Tuning an antibody Fv against a DUF1127 protein

The target, a DUF1127 domain-containing protein from Roseobacteraceae: METTYTANSTTSWFSAPIEALRVNLQKRKIYRQTYCELSSLSDRALADLGLSRSMIKSLAREAAYGA

The starting antibody Fv: VH: QVQLQESGPGLVKPSETLSLTCTVSGGSSSGSVSLWGWIRQPPGKGLEWIGSIYDGEDTYYNPSLKSRVTISVDTSKNQFSLKMNSMTAADTAVYYCARLRLKLDFSGILKTLLYIDYWGQGTLVTVSS VL: QSALTQPPSVSGAPGQRVAISCTGSSANIGRYAGVHWYQQLPRTAPKLLIYGNDKRPSGVPDRFSGSQSGTSASLVITGLQPEDEADYFCQSRDRGRPMPVFGTGTKVTVL

Predicted starting complex, target first:
């Protein structure tokens, strides 16, 4: 139910929070997916990518939220 | 933006130890995955990676140099350092400090990009008696 | 000791197109790693020109382009200009380590 939110400039104070929330949820989804995918790799598969497990969290954060 | 500046002696005697320091200044984007590294270039020749350090702790060295190289970090001074033992004339080169980026690339089959986005100015080290 | 192979030199007249090859093996070019390119003007430090095979950092003209196929990569300079006279190095990563592997370098001469 989202009758309290709109997505145009004449109602920007309602539409801005909805768009900001949607973008944030999408970034959190990218973070979780990347983190889980890298974490599930074997040590050999990580090595083929040039990674150690200590790097996984930081790489997932960068992938989702950027620099 | 990040700035890197090498410091140390320009002349080292054969068999002695080279000690270089890189001072890091300027704010770069936080959250980037970076390594801090050393690369050298003999005059008129190509580039050779010496080693890198991740998160102040995990070191990676060129296998051909590993036995005589140590890289360390002093976070209180925003510096990282190179020590290279048993210097010979073949080690005469310009030594660069560098920031390496490590980044995932999802544009096809997953790969990692490891590249240098900032280089120091370089310092010539001559090994001579 | 798996340096990437580049031609020692290439040349072209102003306005022309030059290409620089970078040849490796399955251990360092292709599946797990991208290829990056650096420009080194005389008596200066190298500068990042292309990363991730074909991406240009801000400030690099679009006449510089890169590509990768199989175990080889290519840097192309179109509309060659006198200031493009420099050494160019490709760089990849060795499989199994976060270890940069550089090419042998190519001197570009503008005729």
């Amino acid at each position: 139910m989202e009758t309290t939110y709109t997505a145009n400039s004449t109602t920007s104070w309602f539409s801005a929070p909805i768009e900001a929330l949607r973008v944030n949820l999408q970034k959190r989804k990218i973070y979780r997916q990347t983190y889980c995918e890298l974490s599930s790799l074997s040590d050999r598969a990580l090595a083929d990518l040039g990674l150690s497990r200590s790097m996984i969290k930081s790489l997932a954060r960068e992938a989702a939220y950027g620099a | 933006q990040v700035q890197l500046q090498e410091s140390g002696p320009g002349l080292v005697k054969p068999s002695e130890t080279l000690s270089l320091t890189c001072t890091v200044s300027g704010g770069s984007s936080s959250g980037s995955v970076s390594l801090w590294g050393w690369i050298r270039q003999p005059p008129g020749k190509g580039l050779e990676w010496i080693g890198s350090i991740y998160d102040g702790e995990d070191t990676y060295y060129n296998p051909s140099l590993k036995s005589r190289v140590t890289i360390s970090v002093d976070t209180s001074k925003n510096q990282f350092s190179l020590k290279m033992n048993s210097m010979t004339a073949a080690d005469t080169a310009v030594y660069y400090c560098a920031r390496l980026r490590l980044k995932l690339d999802f544009s096809g089959i997953l790969k990692t990009l490891l590249y240098i986005d900032y280089w120091g100015q370089g310092t010539l080290v001559t090994v001579s008696s | 000791q798996s340096a990437l192979t580049q031609p020692p030199s290439v040349s072209g007249a102003p306005g022309q197109r030059v290409a620089i090859s970078c040849t490796g093996s399955s251990a360092n070019i292709g599946r797990y790693a991208g290829v990056h390119w650096y420009q080194q003007l005389p008596r200066t430090a190298p500068k990042l020109l292309i990363y991730g095979n074909d991406k240009r950092p801000s400030g690099v003209p679009d006449r510089f382009s890169g590509s990768q196929s199989g175990t080889s990569a290519s840097l192309v300079i179109t509309g060659l200009q006198p200031e493009d006279e420099a050494d160019y190095f490709c760089q990849s990563r060795d499989r199994g380590r976060p270890m940069p592997v550089f090419g042998t370098g190519t001197k570009v001469t503008v005729l």

The site runs from the target's A47 and D48, through the L49–G50–L51 loop, to a helix bearing S54, M55, S58, L59 and E62. CDR-H3 reaches both loop and helix, CDR-H1 and CDR-H2 meet the helix, and the light chain covers A47 to G50. Numbering is sequential along each chain. Antibody residues are marked VH or VL, and unmarked residues are the target's.

All structures and binding effects here are a model's predictions, not measurements. Each mutant is built on and compared with the baseline, the best design so far.

1. What does VH L102Y + VH K103H + VH F106L do to binding? VH L102 rests against L51 and M55, VH K103 grazes L59 and E62, and VH F106 brushes T34 and A63. Predicted binding is impaired, and the mutant cannot be placed reliably on the target. Tyrosine may be too bulky for the leucine's hydrophobic spot, though no substitution is tested alone.

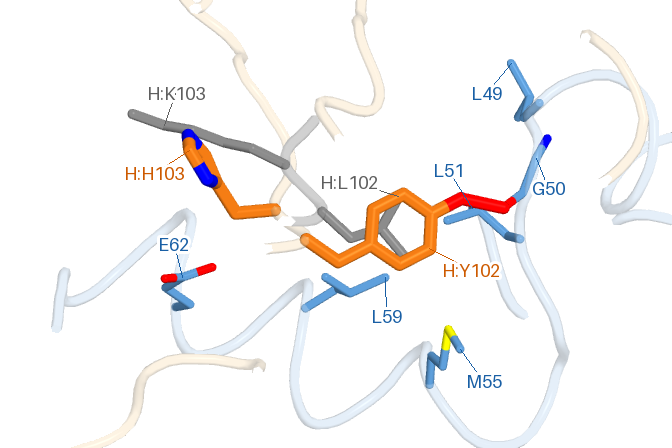
VH L102Y and VH K103H near L51, M55, L59 and E62, with old side chains gray, new ones orange and target residues blue. These views use one predicted model apiece and draw its polar contacts as dashes; the text follows the consensus of the predictions, so the two can differ.

2. How does VH S32E + VH F106Y + VH L114F change affinity? VH S32 only skims E62, VH F106 lies lightly on T34 and A63, and VH L114 has no lasting contact. It probably raises it, and this becomes the baseline. VH E32 meets A67, VH Y106 grazes T34 and E37, and VH F114 stays free of the target. VH V33 gains a backbone hydrogen bond to E62, so a better-seated CDR-H1 may contribute.

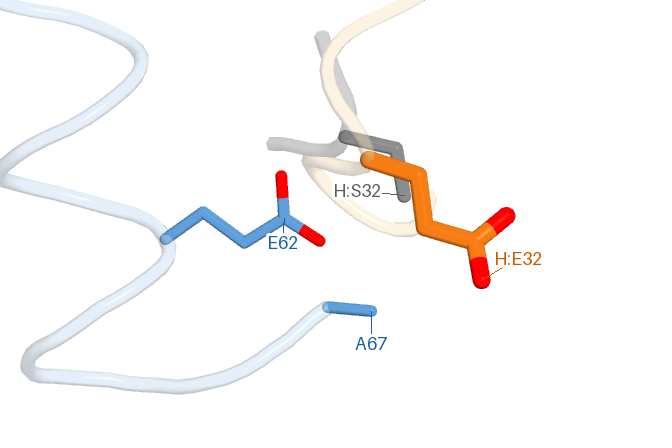
VH S32E with E62 and A67.

3. Weaker or stronger: the binder with VH S30R + VH V33W? VH S30 brushes G66 and A67, while VH V33 sits on S58 and L59 and makes that backbone bond. Much weaker, by prediction. The arginine finds no partner, and the tryptophan lies on R61 and E62, without the valine's packing or bond. The large ring probably cannot fit where valine does.

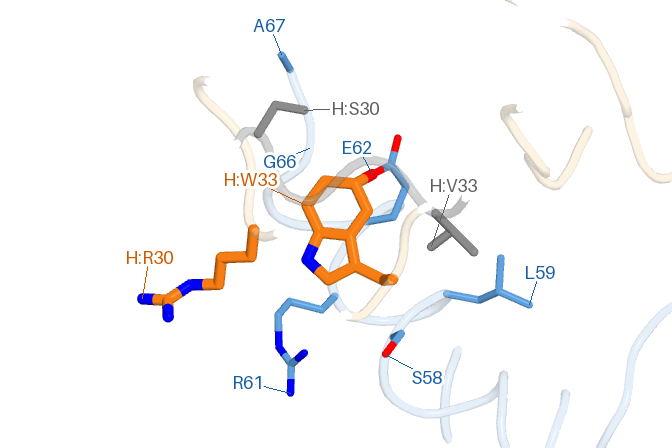
VH V33W and VH S30R with S58, L59, R61, E62, G66 and A67.

4. Does VH L110T + VL Y32A + VL R97Q make the binder less effective? VH L110 presses on L49 and VL Y32 on D48, while VL R97 skims A47 and G50. Yes, it is predicted to be less effective. The threonine hardly reaches L49, the alanine loses D48, and the glutamine keeps the arginine's faint contacts. The two shortened side chains likely leave this region less well covered.

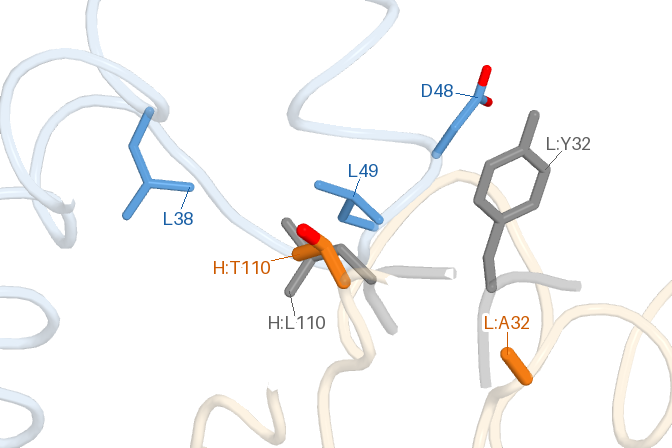
VH L110T and VL Y32A with L38, D48 and L49.

5. What's the verdict on VH G31L + VH E32L? VH G31 lightly touches E62 and A67, and VH E32 rests on A67. Very unfavorable: modelled binding is much weaker. Neither leucine engages the target, and VH V33 loses S58, L59 and its bond to E62, despite new contacts elsewhere. Replacing glycine may reshape CDR-H1 and dislodge the valine.

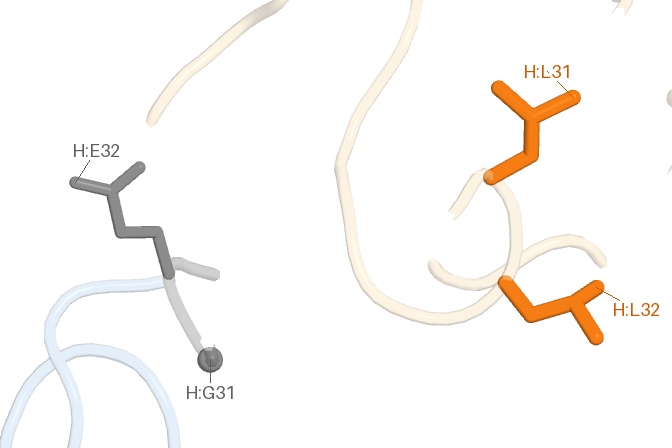
VH E32L and VH G31L, with the old binder laid onto the new pose and no target residue close enough to draw.

6. If the budget covers only improved binders, does VH Y54Q + VL R97I qualify? VH Y54 lies against M55 and hydrogen-bonds to S58, whereas VL R97 just grazes A47 and G50. It doesn't; predicted binding falls sharply, and no dependable complex emerges. Glutamine lacks the broad ring that covers the methionine, which is a plausible cause.

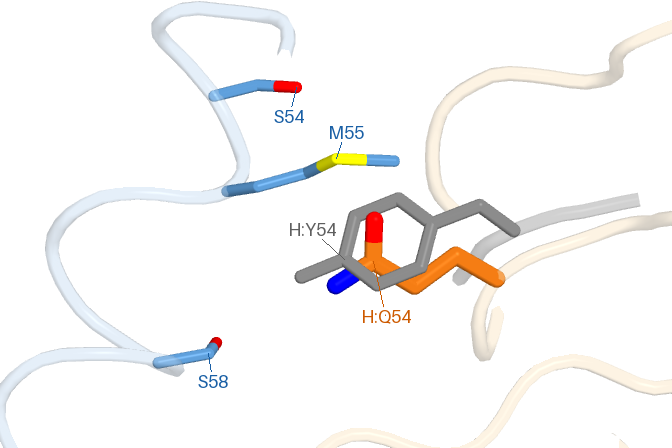
VH Y54Q with S54, M55 and S58.

7. What effect does VL D54N + VL P98L have on binding? VL D54 makes no regular contact, and VL P98 only brushes G50. It enhances predicted binding, and both substitutions carry forward. VL L98 settles onto G50, which VL R93 gives up, and VH L104 picks up L38. Leucine may cover the exposed glycine better, although the asparagine, still out of contact, could help indirectly.

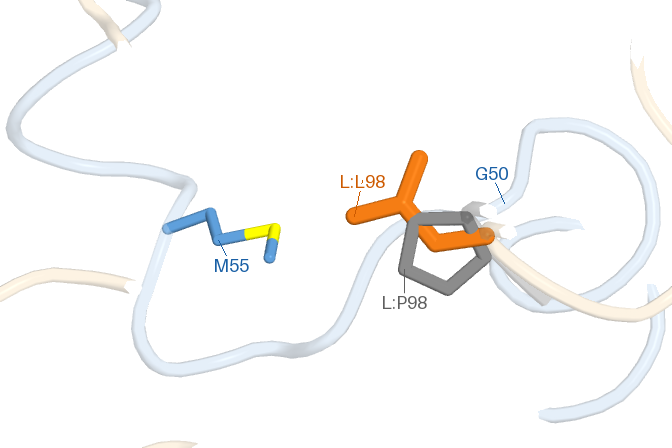
VL P98L with G50 and M55.

8. Which way does VH Y54F + VL Y32R + VL R93S move affinity? VH Y54 contacts M55 and VL Y32 contacts D48. VL R93 lies along L49 and hydrogen-bonds to the backbone of D48 and L49. It probably lowers it a great deal. The phenylalanine keeps M55 and VL R32 shifts to L49, but the serine loses touch, and VH T112 no longer packs against L49. Serine seems too short to replace the arginine's backbone bonds.

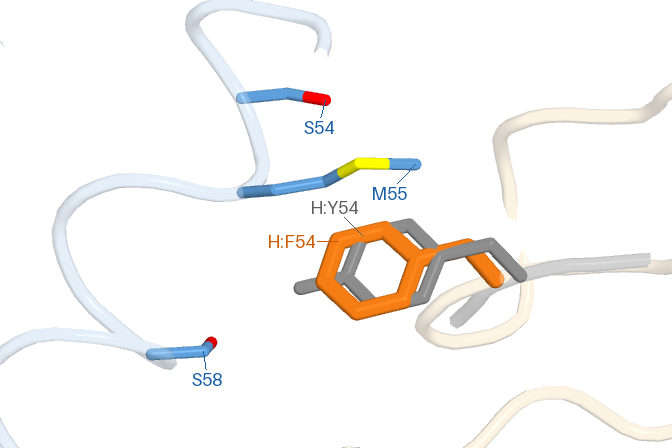
VH Y54F with S54, M55 and S58.

9. Is the binder weaker or stronger with VH R101K + VH L102A + VL Y32H? VH R101 forms a salt bridge with E62, VH L102 covers L51 and M55, and VL Y32 meets D48. Far weaker in the model, which finds no convincing arrangement. Lysine keeps the charge but offers fewer hydrogen-bonding options than arginine, and alanine removes hydrophobic bulk. Either could matter.

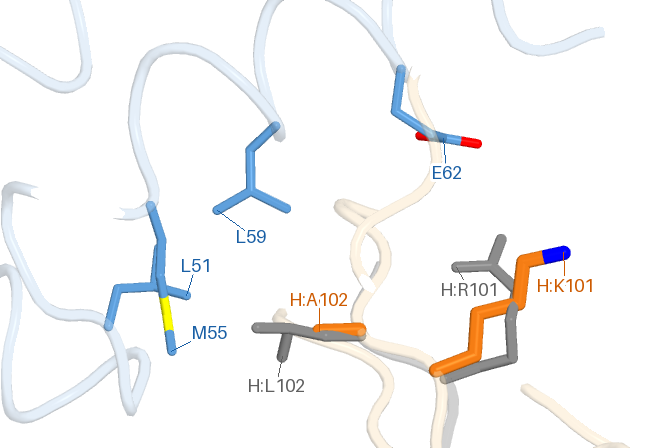
VH L102A and VH R101K with L51, M55, L59 and E62.

10. Does VH R101Y + VH L104I leave the binder less effective? VH R101 pairs with E62, and VH L104 nestles against L38 and L59. Yes, it is predicted to be much less effective. Isoleucine retains both contacts. Tyrosine touches and hydrogen-bonds to E62, but the salt bridge is gone, as is the backbone bond from VH V33. A neutral partner apparently serves this glutamate less well.

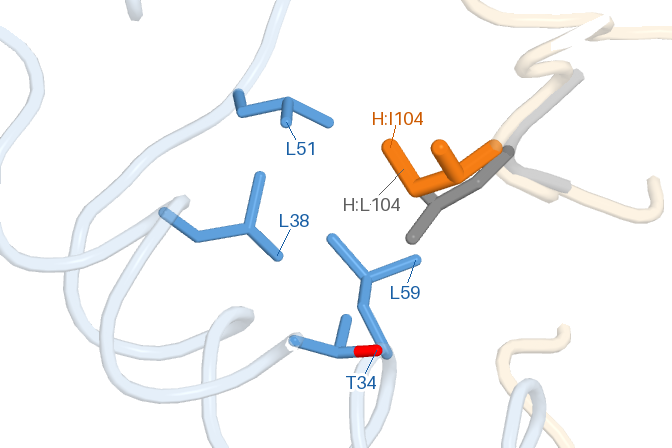
VH L104I with T34, L38, L51 and L59.

11. What's the binding verdict on VH S30H + VH Y106L? VH S30 now has no stable contact, and VH Y106 skims T34 and E37. Indifferent: no real change is predicted, so the baseline stays. The histidine makes no contact either, and the leucine grazes T34 and A63. Both positions seem peripheral in this baseline.

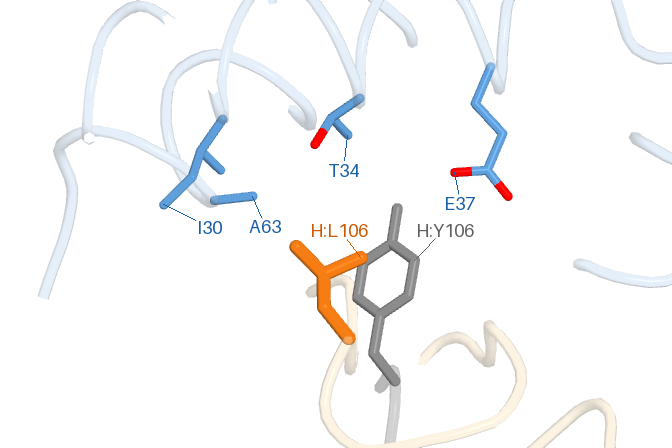
VH Y106L with I30, T34, E37 and A63.

12. Would VH G31E + VH T112L + VL R93G earn a place on a gains-only budget? VH G31 brushes E62. VH T112 touches L49 and L51 and bonds to the L49 backbone, while VL R93 bonds to the backbone of D48 and L49. It wouldn't; computed binding drops steeply, with no trustworthy placement. Neither leucine nor glycine has a side chain that can make those bonds, and the new glutamate may repel E62.

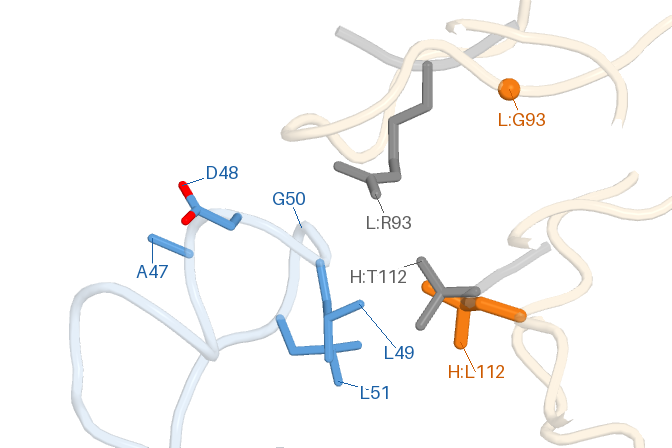
VH T112L and VL R93G with A47, D48, L49, G50 and L51.

13. What does VH V33N + VL R95L do to binding? VH V33 fits against S58, L59 and E62, and VL R95 makes a salt bridge with D48. It badly impairs predicted binding. Asparagine hydrogen-bonds to S58 and E62 but abandons L59, and leucine scarcely meets D48. The new polar contacts, including a salt bridge from VH E32 to R61, apparently cannot make up for the losses.

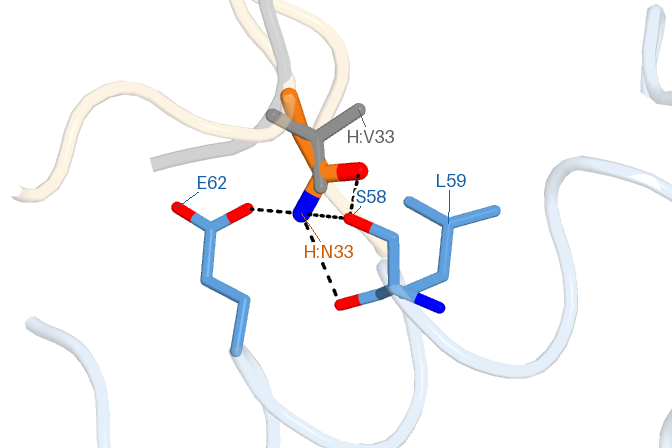
VH V33N with S58, L59 and E62.

14. How does VH E32I + VH V33I + VH Y106D affect affinity? VH E32 now only grazes E62, VH V33 holds S58, L59 and E62, and VH Y106 brushes T34 and E37. It probably lowers it sharply. VH I32 meets E62, and VH I33 keeps most of the valine's contacts, including the backbone bond. VH D106 drops out of contact, perhaps repelled by E37, and VL L98 loses G50. These modest shifts do not explain so large a fall.

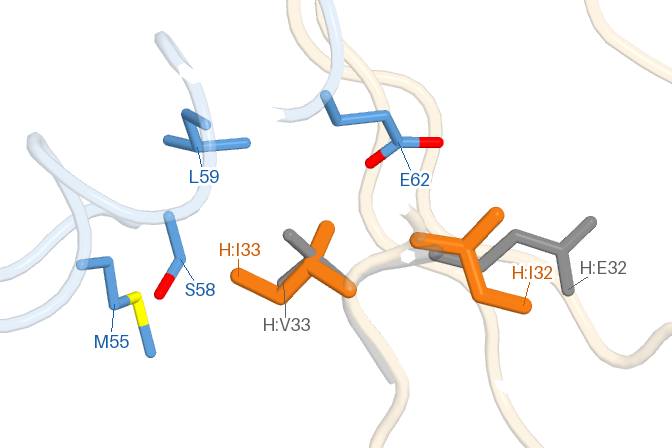
VH V33I and VH E32I with M55, S58, L59 and E62.

15. Weaker or stronger with VH L110F + VL R97L + VL L98I? VH L110 rests on L49, VL R97 skims A47 and G50, and VL L98 covers G50. Weaker, the model predicts. Yet the phenylalanine adds E37 and L38, the isoleucine adds M55, and VL L97 keeps its light touch. The contacts leave the decline unexplained: touching more residues need not mean fitting better.

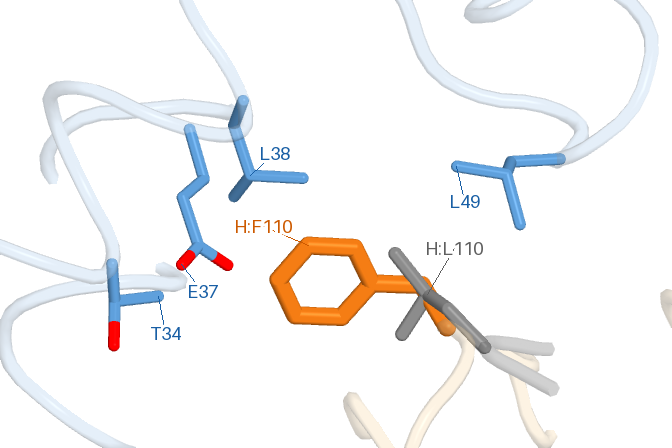
VH L110F with T34, E37, L38 and L49.

16. Does VH E57N + VH I116F + VL D94Q make the binder less effective? None of the three old residues contacts the target consistently. No, it is predicted to be more effective, and it becomes the baseline. The new residues also stay out of contact, but the interface shifts. VH F114 and VL R93 gain G50, VH L102 trades M55 for L59, VH L104 releases L38, and VL G96 loses its backbone bond to A47. The benefit is presumably indirect, through loop shape or the removal of two negative charges.

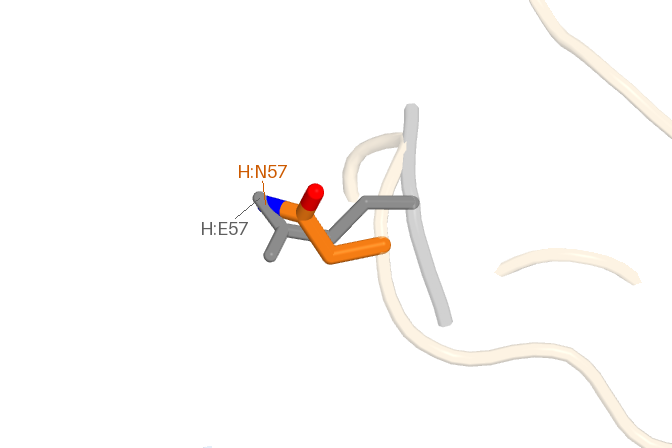
VH E57N, with no target residue close enough to draw.

17. What's the verdict on VH G31H + VH L110Y + VL R93K? VH G31 grazes E62, VH L110 lies on L49, and VL R93 touches L49 and G50 while bonding to the backbone of D48 and L49. Unfavorable: weaker predicted binding. The histidine reaches R61, Y65 and G66. The tyrosine adds L38 and a hydrogen bond to E37, while VH Y106 loses its own bond there. Lysine keeps the backbone bond to D48 but not to L49, suggesting that arginine's forked tip matters.

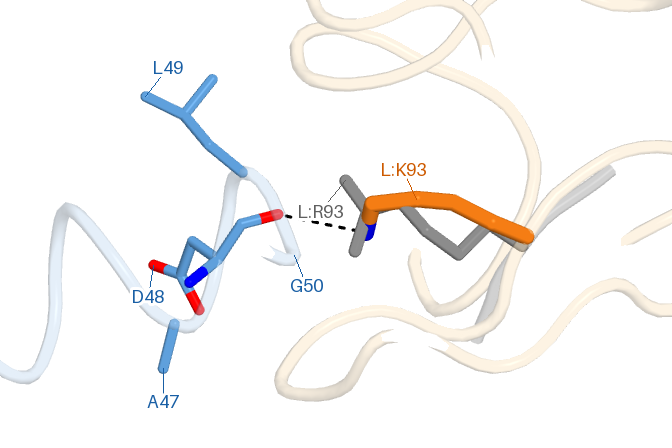
VL R93K with A47, D48, L49 and G50.

18. With funds only for better binders, does VH L104Q + VH Y106W + VH F114Y qualify? VH L104 sits on L59, VH Y106 hydrogen-bonds to E37, and VH F114 covers G50. It doesn't; expected binding is far weaker, and the complex cannot be modelled with confidence. Putting polar groups at two nonpolar contacts may be responsible, as may the bulkier tryptophan.

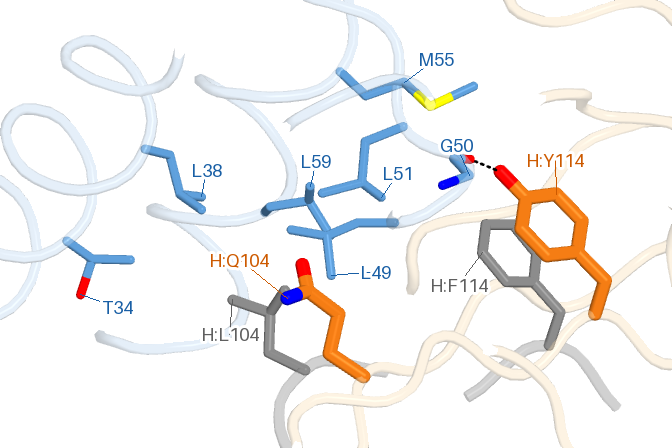
VH F114Y and VH L104Q with T34, L38, L49, G50, L51, M55 and L59.

The best design is mutant 16, with a confidently modelled interface and far better predicted binding than the start. It accumulates VH S32E + VH E57N + VH F106Y + VH L114F + VH I116F + VL D54N + VL D94Q + VL P98L.

Its sequence: VH: QVQLQESGPGLVKPSETLSLTCTVSGGSSSGEVSLWGWIRQPPGKGLEWIGSIYDGNDTYYNPSLKSRVTISVDTSKNQFSLKMNSMTAADTAVYYCARLRLKLDYSGILKTLFYFDYWGQGTLVTVSS VL: QSALTQPPSVSGAPGQRVAISCTGSSANIGRYAGVHWYQQLPRTAPKLLIYGNNKRPSGVPDRFSGSQSGTSASLVITGLQPEDEADYFCQSRQRGRLMPVFGTGTKVTVL

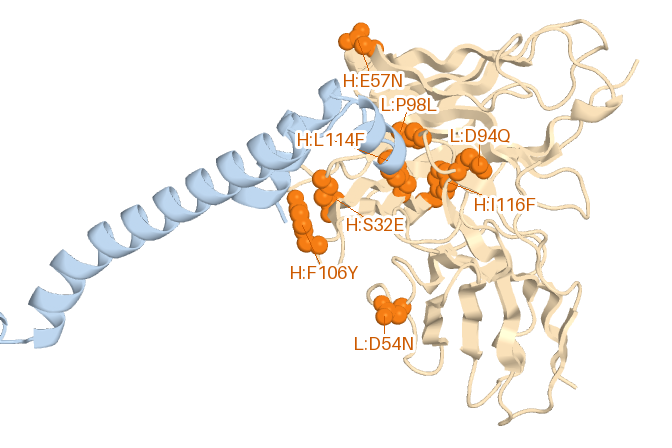
The whole final complex, with the target pale blue, the binder pale orange and side chains that differ from the start as orange spheres.

So what does this target want? Every mutant combines substitutions, so single-position preferences are inferences. The predictions favor arginines facing the two acidic residues, VH R101 for E62 and VL R95 for D48. They favor hydrogen-bond donors on the backbone around L49, supplied by VL R93 and VH T112. The hydrophobic surface of L49, L51 and L59 suits leucines at VH 102, 104 and 110, with a compact valine at VH 33 beside S58 and L59. M55 suits the aromatic rings of VH Y54 and VH Y60, while VL Y32 covers D48 and VH D58 bonds to S54.

The predictions disfavor shrinking, enlarging or neutralizing these core side chains, and every mutant that replaces VH G31 also fares worse. Even arginine-to-lysine swaps and extra aromatic contacts appear only in mutants predicted to bind more weakly. The modelled gains come from keeping the core and changing residues at its rim or behind it.